A binder for this site on HipB, a bacterial helix-turn-helix antitoxin and transcriptional regulator, faced a largely polar surface of arginines, glutamates and glutamines, with a few leucines among them. Such groups are well solvated by water, so a partner has to repay the cost of covering them. Every structure and outcome described here was computed, and none came from an assay.

Target sequence: MRLHADTPQQLAAVLRGRRLSAELTQREAGSKVGLLQKTVSSLETDPSGSSIASLYKLLSALQLRLVLEPNEAPADDPQSPEW

Starting binder, a 94-residue minibinder: SAASVDAAAKKVVAKMKESPLSAEVLDFLENIAEKNDIFPEDVYARIEKLVRGSPRLAERLERMKPRIMDMAREHARERARDRDRDRDRDRDHD

This is the structural model for those sequences.
Amino acid sequence: MRLHADTPQQLAAVLRGRRLSAELTQREAGSKVGLLQKTVSSLETDPSGSSIASLYKLLSALQLRLVLEPNEAPADDPQSPEW
Amino acid sequence: SAASVDAAAKKVVAKMKESPLSAEVLDFLENIAEKNDIFPEDVYARIEKLVRGSPRLAERLERMKPRIMDMAREHARERARDRDRDRDRDRDHD
Repeated sequence: MRLHADTPQQLAAVLRGRRLSAELTQREAGSKVGLLQKTVSSLETDPSGSSIASLYKLLSALQLRLVLEPNEAPADDPQSPEW
Repeated sequence: SAASVDAAAKKVVAKMKESPLSAEVLDFLENIAEKNDIFPEDVYARIEKLVRGSPRLAERLERMKPRIMDMAREHARERARDRDRDRDRDRDHD
């Protein structure tokens, strides 16, 4: 199931929801990947001040991967099949 | 202080009544213990006394107890590691 996080606030909410679904405290989740509890709390409140490295560590702890999707309409013209 | 521990414990009990998620209550307990510079195990002991009259809360607290004790042990390890790091860096005894 894909989780959408188009803003820092949405990202924070997704991370918190995923962690609570895994029944983990912030300390427990952070301990898996060497993050302090306060770092996990910051990512789940306002990740704008957190490092990308810390974000990737928390994603790993929660068994999430980051996928970048073009913000174009799904019905883009089929450019690939010119022949 | 005893007063700080009692106040924190009452807030955690209120949080237990508001949230069915044990991980959320445990996060709250850790944050309030740190904010007030008190030990999680002392807060736990006070909560245990506060919930004796409520079988549901007492049972829930018993289920959370191993995780609260893990939290307390991790906190103690972090304090010991920080103390060792400070001694290594300074080479002096405060």

Helix 2 of the binder lay along the site. Its Ala23 rested against target Glu23, Leu24 and Thr25, while its Glu24, Asp27 and Glu30 paired with target Arg16, Arg19 and Arg27, respectively. From helix 4, Arg67 reached target Glu28 and Glu78 reached target Arg27. Each candidate carried substitutions in the best binder so far, called the template, and was compared with it.

The predicted binding call for Leu21Ser with Leu26Ile was a gain. Loop position 21 only grazed target Leu20 with either side chain, and position 26 in helix 2 stayed against target Thr25. Binder Met71 newly packed against target Arg27, perhaps through a small adjustment between the helices, though neither substitution could be credited alone. This candidate became the template.

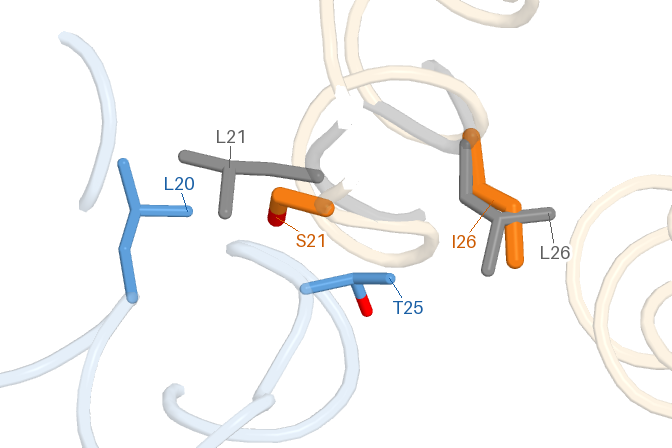
Leu26Ile and Leu21Ser beside target Leu20 and Thr25, with old side chains gray, new ones orange and target residues blue. Only one of the repeated predictions is pictured each time, with dashes for its possible hydrogen bonds; the text follows the consensus of the predictions, so the two can differ.

Per the model, Glu30Tyr with Asn31Thr probably lowered affinity sharply. In helix 2, Glu30 had formed a salt bridge with target Arg27 and leaned on target Gln37, while Asn31 had brushed target Gln26 and Gln37. The candidate could not be placed reliably, plausibly because tyrosine brought bulk without the negative charge.

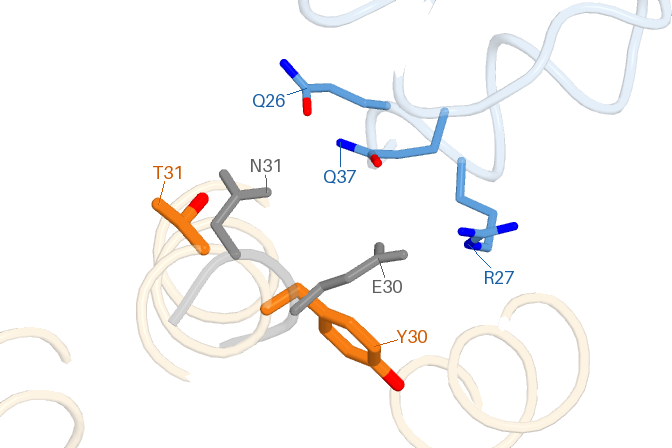
Glu30Tyr and Asn31Thr laid onto the earlier pose, with target Gln26, Arg27 and Gln37.

His75Asn with Arg81Phe was predicted to bind more strongly than the template. Both lay in helix 4, where position 75 still only skimmed target Arg27 and position 81 still had no lasting contact. Elsewhere, binder Glu24 gained packing against target Arg16 and Leu20, and binder Asn31 a hydrogen bond to target Gln26. Removing a positive charge may have suited this arginine-rich site, but any effect appeared indirect. Both substitutions were kept.

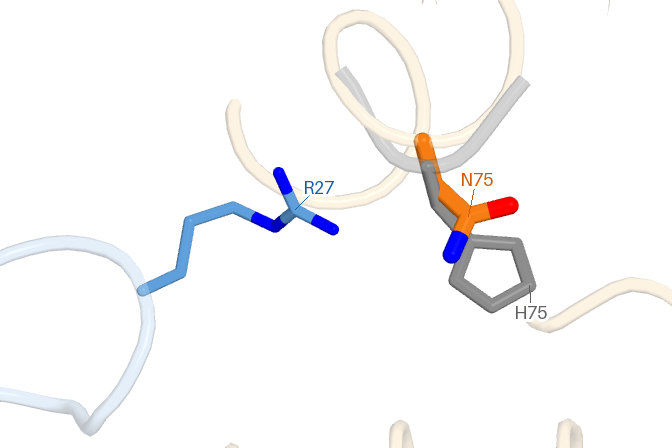
His75Asn beside target Arg27.

For Asp27Glu with Glu74Gln, computed binding was greatly weakened, and no dependable pose emerged. Asp27 in helix 2 had bridged to target Arg19, packed against target Thr25 and Gln26, and hydrogen-bonded to the Gln26 backbone. Glu74 in helix 4 had paired with target Arg27. An extra methylene may have pushed the carboxylate at 27 out of register, while the amide at 74 gave up a charge.

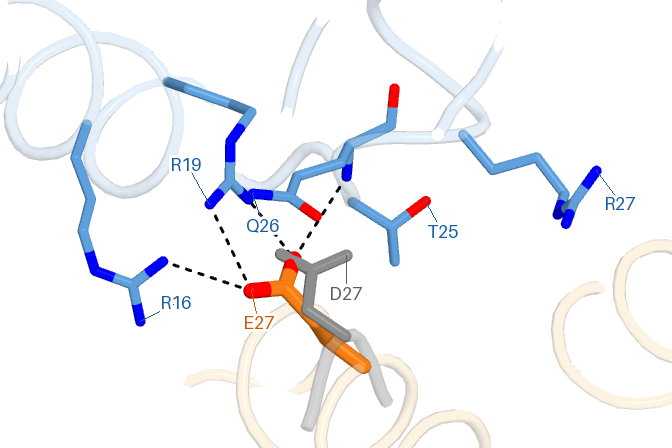
Asp27Glu with target Arg16, Arg19, Thr25, Gln26 and Arg27.

With Glu34Asp and Glu78Trp, affinity was expected to fall steeply. Position 34 in helix 2, previously out of steady contact, gained a salt bridge to target Lys38. However, Trp78 offered nothing in place of the bridge from Glu78 to target Arg27, and binder Asn31 lost its bond to target Gln26. The new ion pair apparently could not make up for those losses.

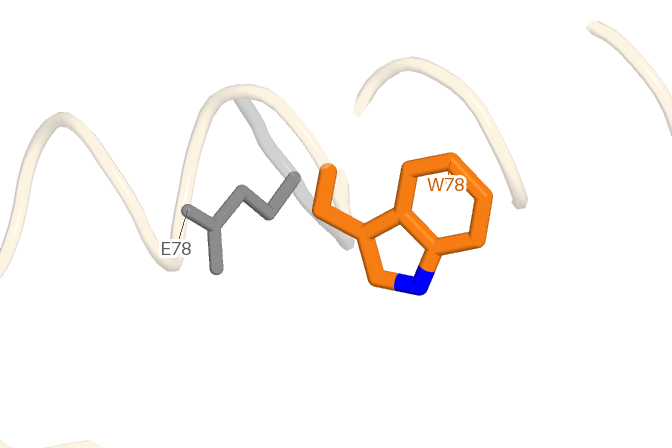
Glu78Trp with the old binder laid onto the new pose, and no target residue near enough to draw.

The modelled call for Glu24Arg, Glu30Asp and Glu78Pro was a large loss, leaving the binding mode uncertain. All three glutamates had paired with target arginines, the first with Arg16 and the others with Arg27. Likely liabilities included like-charge repulsion at 24, shorter reach at 30 and a proline disturbing helix 4.

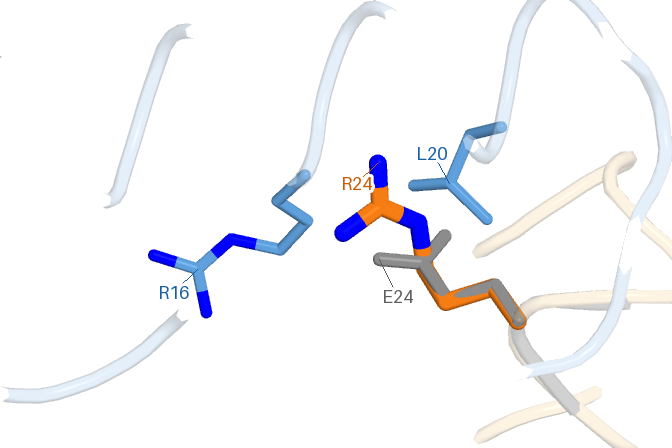
Glu24Arg beside target Arg16 and Leu20.

According to the model, Asn31Leu, Glu74Tyr and Glu78Gln probably cut affinity severely. Leucine could not reproduce the hydrogen bonds from Asn31 to target Gln26 and Gln37, and the other substitutions removed carboxylates that had paired with target Arg27. With no trustworthy pose, their separate effects remained unknown.

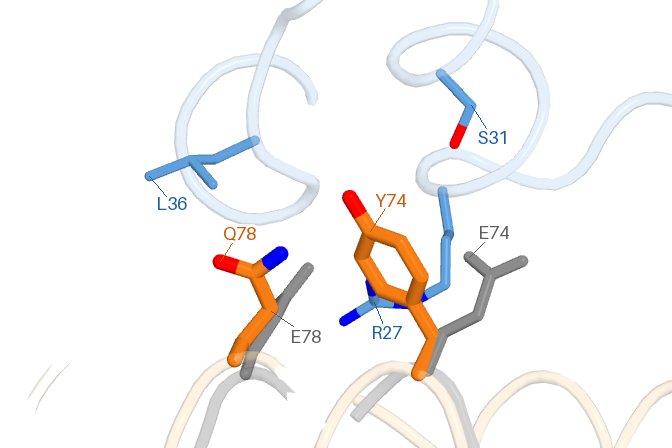
Glu74Tyr and Glu78Gln laid onto the earlier pose, with target Arg27, Ser31 and Leu36.

Glu30Asp with Glu78Asp was computed to bind more weakly than the template. Both shorter acids kept their salt bridges to target Arg27, but position 30 now packed against that arginine instead of target Gln37. Binder Glu24 also lost its packing on target Arg16, and binder Asn31 its bond to target Gln26. Side-chain length therefore seemed to matter even with charge preserved.

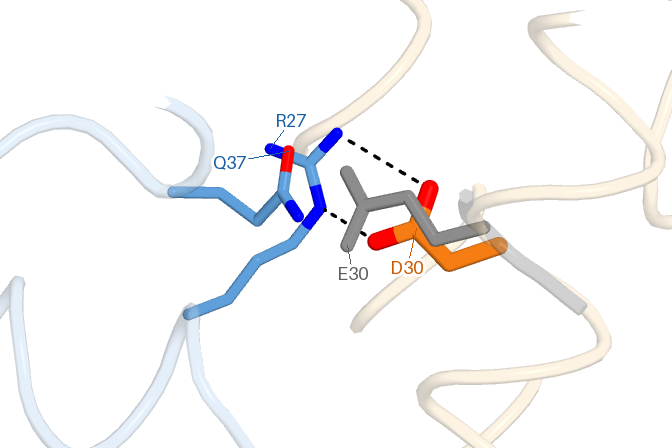
Glu30Asp with target Arg27 and Gln37.

Predicted binding for Glu24Ile with Glu74Arg was much weakened. Ile24 still touched target Leu20 but no longer engaged target Arg16. Arg74 lay against target Arg27, putting like charges where a salt bridge had been, and binder Asn31 let go of target Gln26. Packing alone seemed a poor replacement for ion pairing.

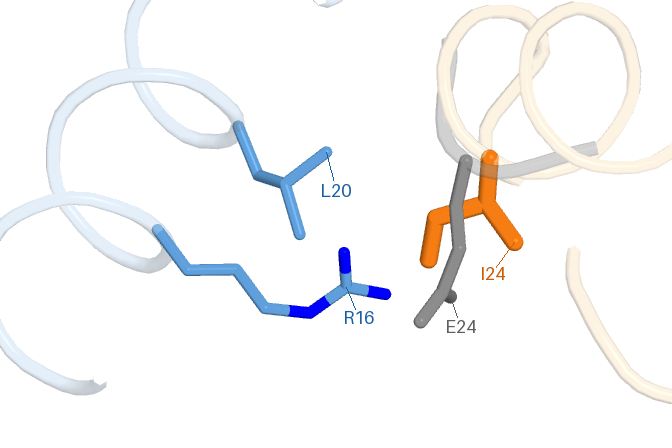
Glu24Ile beside target Arg16 and Leu20.

A binder carrying Glu30His and Asn31Leu was expected to lose much of its affinity. No convincing complex was found. Histidine lacked the negative charge that Glu30 had offered target Arg27, and leucine lacked the amide that had bonded to target Gln26 and Gln37, so either could have contributed.

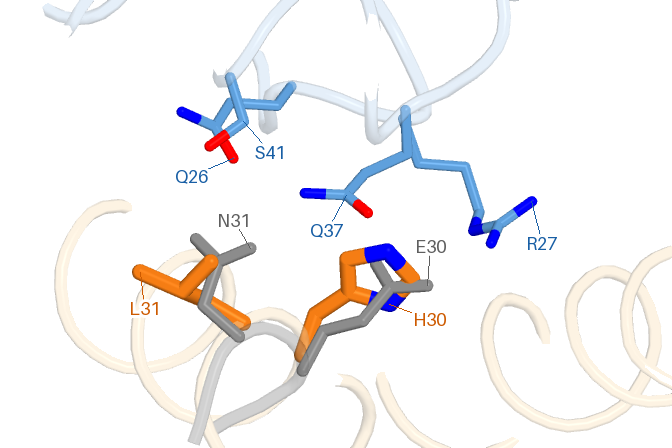
Asn31Leu and Glu30His laid onto the earlier pose, with target Gln26, Arg27, Gln37 and Ser41.

The computed call for Leu29Ile, Glu34Asp and Asp90Leu was a gain. Positions 29 in helix 2 and 90 in helix 4 had no steady contact before or after, and Asp34 merely brushed target Gln37. Binder Glu74 even lost its salt bridge to target Arg27, so the contacts did not explain the result. This candidate became the template, and its tolerance of Asp34 pointed to Glu78Trp as the likelier problem in the earlier pairing.

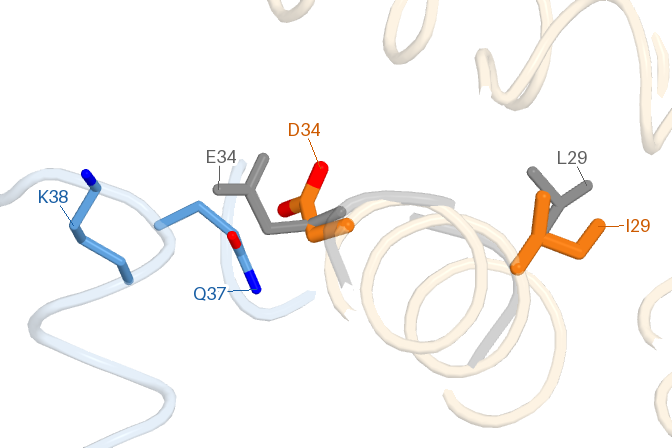
Glu34Asp and Leu29Ile with target Gln37 and Lys38.

In the model, Glu24Gln with Glu74Asp probably reduced affinity greatly. Gln24 kept contact with target Leu20 but lost both packing and the salt bridge with target Arg16. Position 74 still rested on target Arg27, and the binder shifted on the site. Since glutamine is close to glutamate in size, the missing charge was a plausible cause.

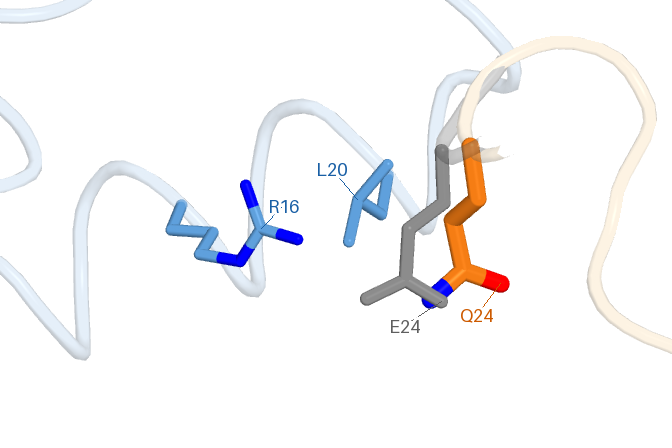
Glu24Gln beside target Arg16 and Leu20.

Glu24Gln with Asn31His was predicted to bind far more weakly than the template. Gln24 again held target Leu20 without Arg16, while His31 made no stable contact in place of the bonds to target Gln26 and Gln37. The pose moved and binder Ala23 left target Glu23, suggesting that these polar contacts had helped to seat helix 2.

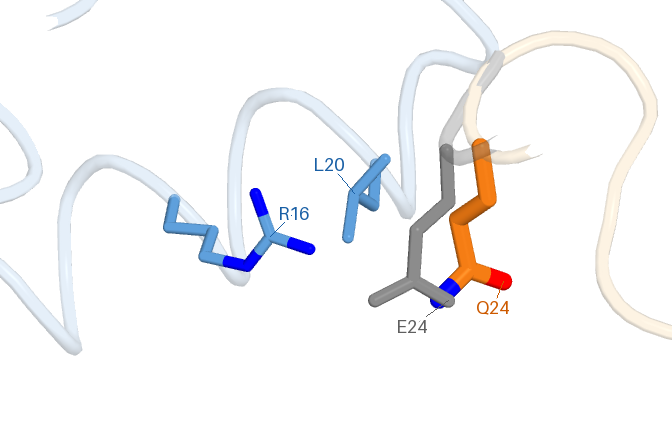
Glu24Gln near target Arg16 and Leu20.

For Glu24Gln with Asp27Glu, modelled binding was severely weakened and the pose was unresolved. The pair neutralized the partner of target Arg16 and lengthened the partner of target Arg19. As before, keeping an acid at 27 was not enough to preserve the complex, though again it was not the only change.

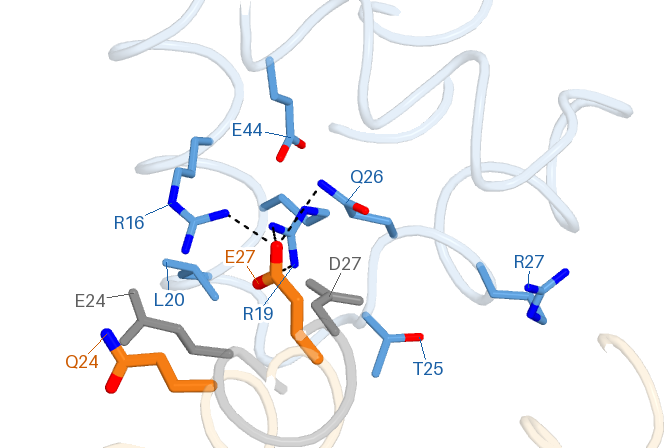
Asp27Glu and Glu24Gln with target Arg16, Arg19, Leu20, Thr25 and Gln26.

Given Asp27Gln and Glu78Gln, affinity was expected to drop heavily, and the binder found no well-defined position. Neutral amides could still form hydrogen bonds, but could not replace the salt bridges to target Arg19 and Arg27. The longer side chain at 27 may also have fitted poorly against target Thr25 and Gln26.

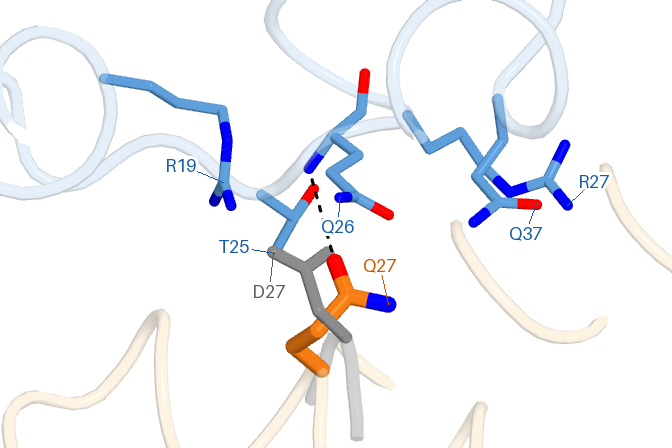
Asp27Gln with target Arg19, Thr25, Gln26, Arg27 and Gln37.

The predicted call for Arg67Glu with Asn75Ala was a large loss, without a credible pose. Arg67 in helix 4 had bonded to the backbone of target Glu23 and paired with target Glu28, whereas Asn75 had only skimmed target Arg27. The charge reversal, which would set an acid against acids, was the likelier cause.

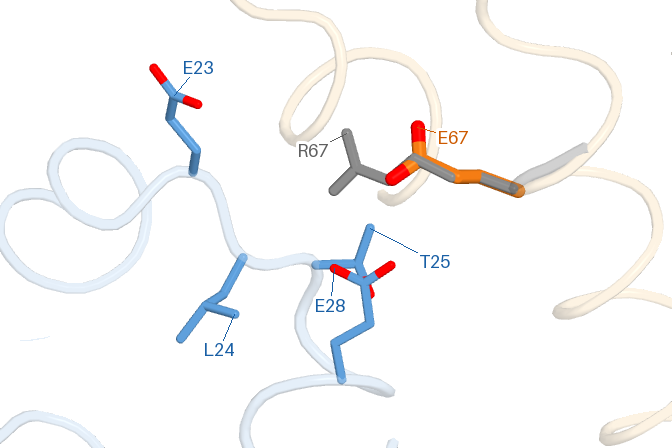
Arg67Glu laid onto the earlier pose, with target Glu23, Leu24, Thr25 and Glu28.

Per the model, Glu24Gln with Arg67Glu probably lowered affinity drastically. The substitutions removed the charge partners of target Arg16 and Glu28, and no reliable placement remained. Other Gln24 candidates had fared badly too, so this one could not isolate the cost of Glu67.

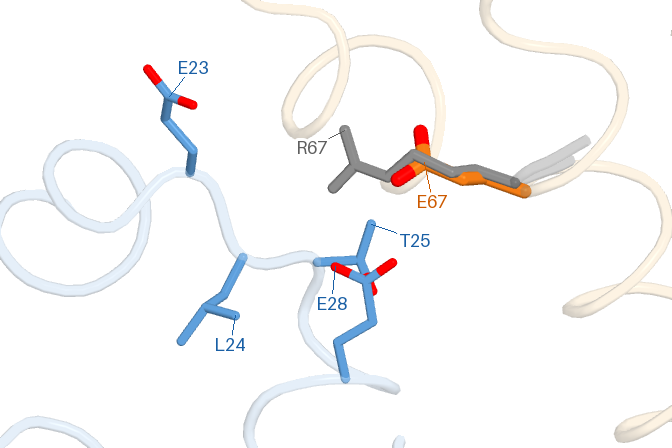
Arg67Glu overlaid on the earlier pose, near target Glu23, Leu24, Thr25 and Glu28.

The best design carried Leu21Ser, Leu26Ile, Leu29Ile, Glu34Asp, His75Asn, Arg81Phe and Asp90Leu. It was predicted to bind far better than the start, with a confidently modelled interface.

Final binder: SAASVDAAAKKVVAKMKESPSSAEVIDFIENIADKNDIFPEDVYARIEKLVRGSPRLAERLERMKPRIMDMARENARERAFDRDRDRDRLRDHD

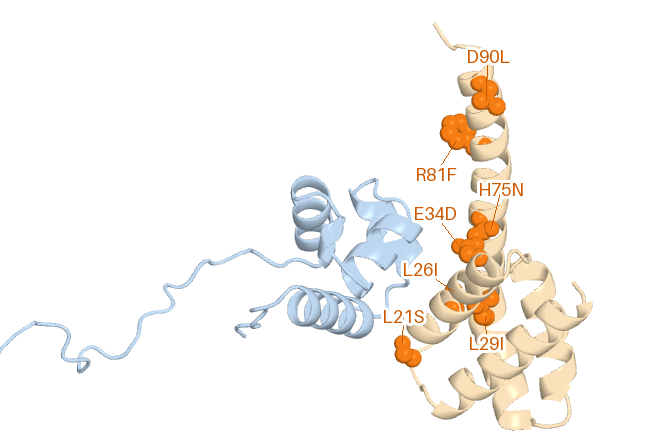
The final complex, with the target pale blue, the binder pale orange and side chains that differ from the start as orange spheres.

The predictions favored a binder that matched HipB's charges with side chains of suitable length: Glu24 for target Arg16, the short Asp27 for target Arg19 and the Gln26 backbone, Glu30 and Glu78 for target Arg27, and Arg67 for target Glu28 and the Glu23 backbone. They also favored the small amide of Asn31 for target Gln26 and Gln37. Around these, binder Ala23 and Ile26 packed near target Thr25, and binder Met71 and Glu74 against target Arg27. Binder Lys15 remained close to the like charge of target Arg16, but was never varied.

The predictions disfavored neutralizing, reversing or resizing the charged anchors, and replacing Asn31, although substitutions always came in groups and individual roles were inferred. The favored route was to keep that polar network and vary positions at its edge or away from it, where the predicted gains arose.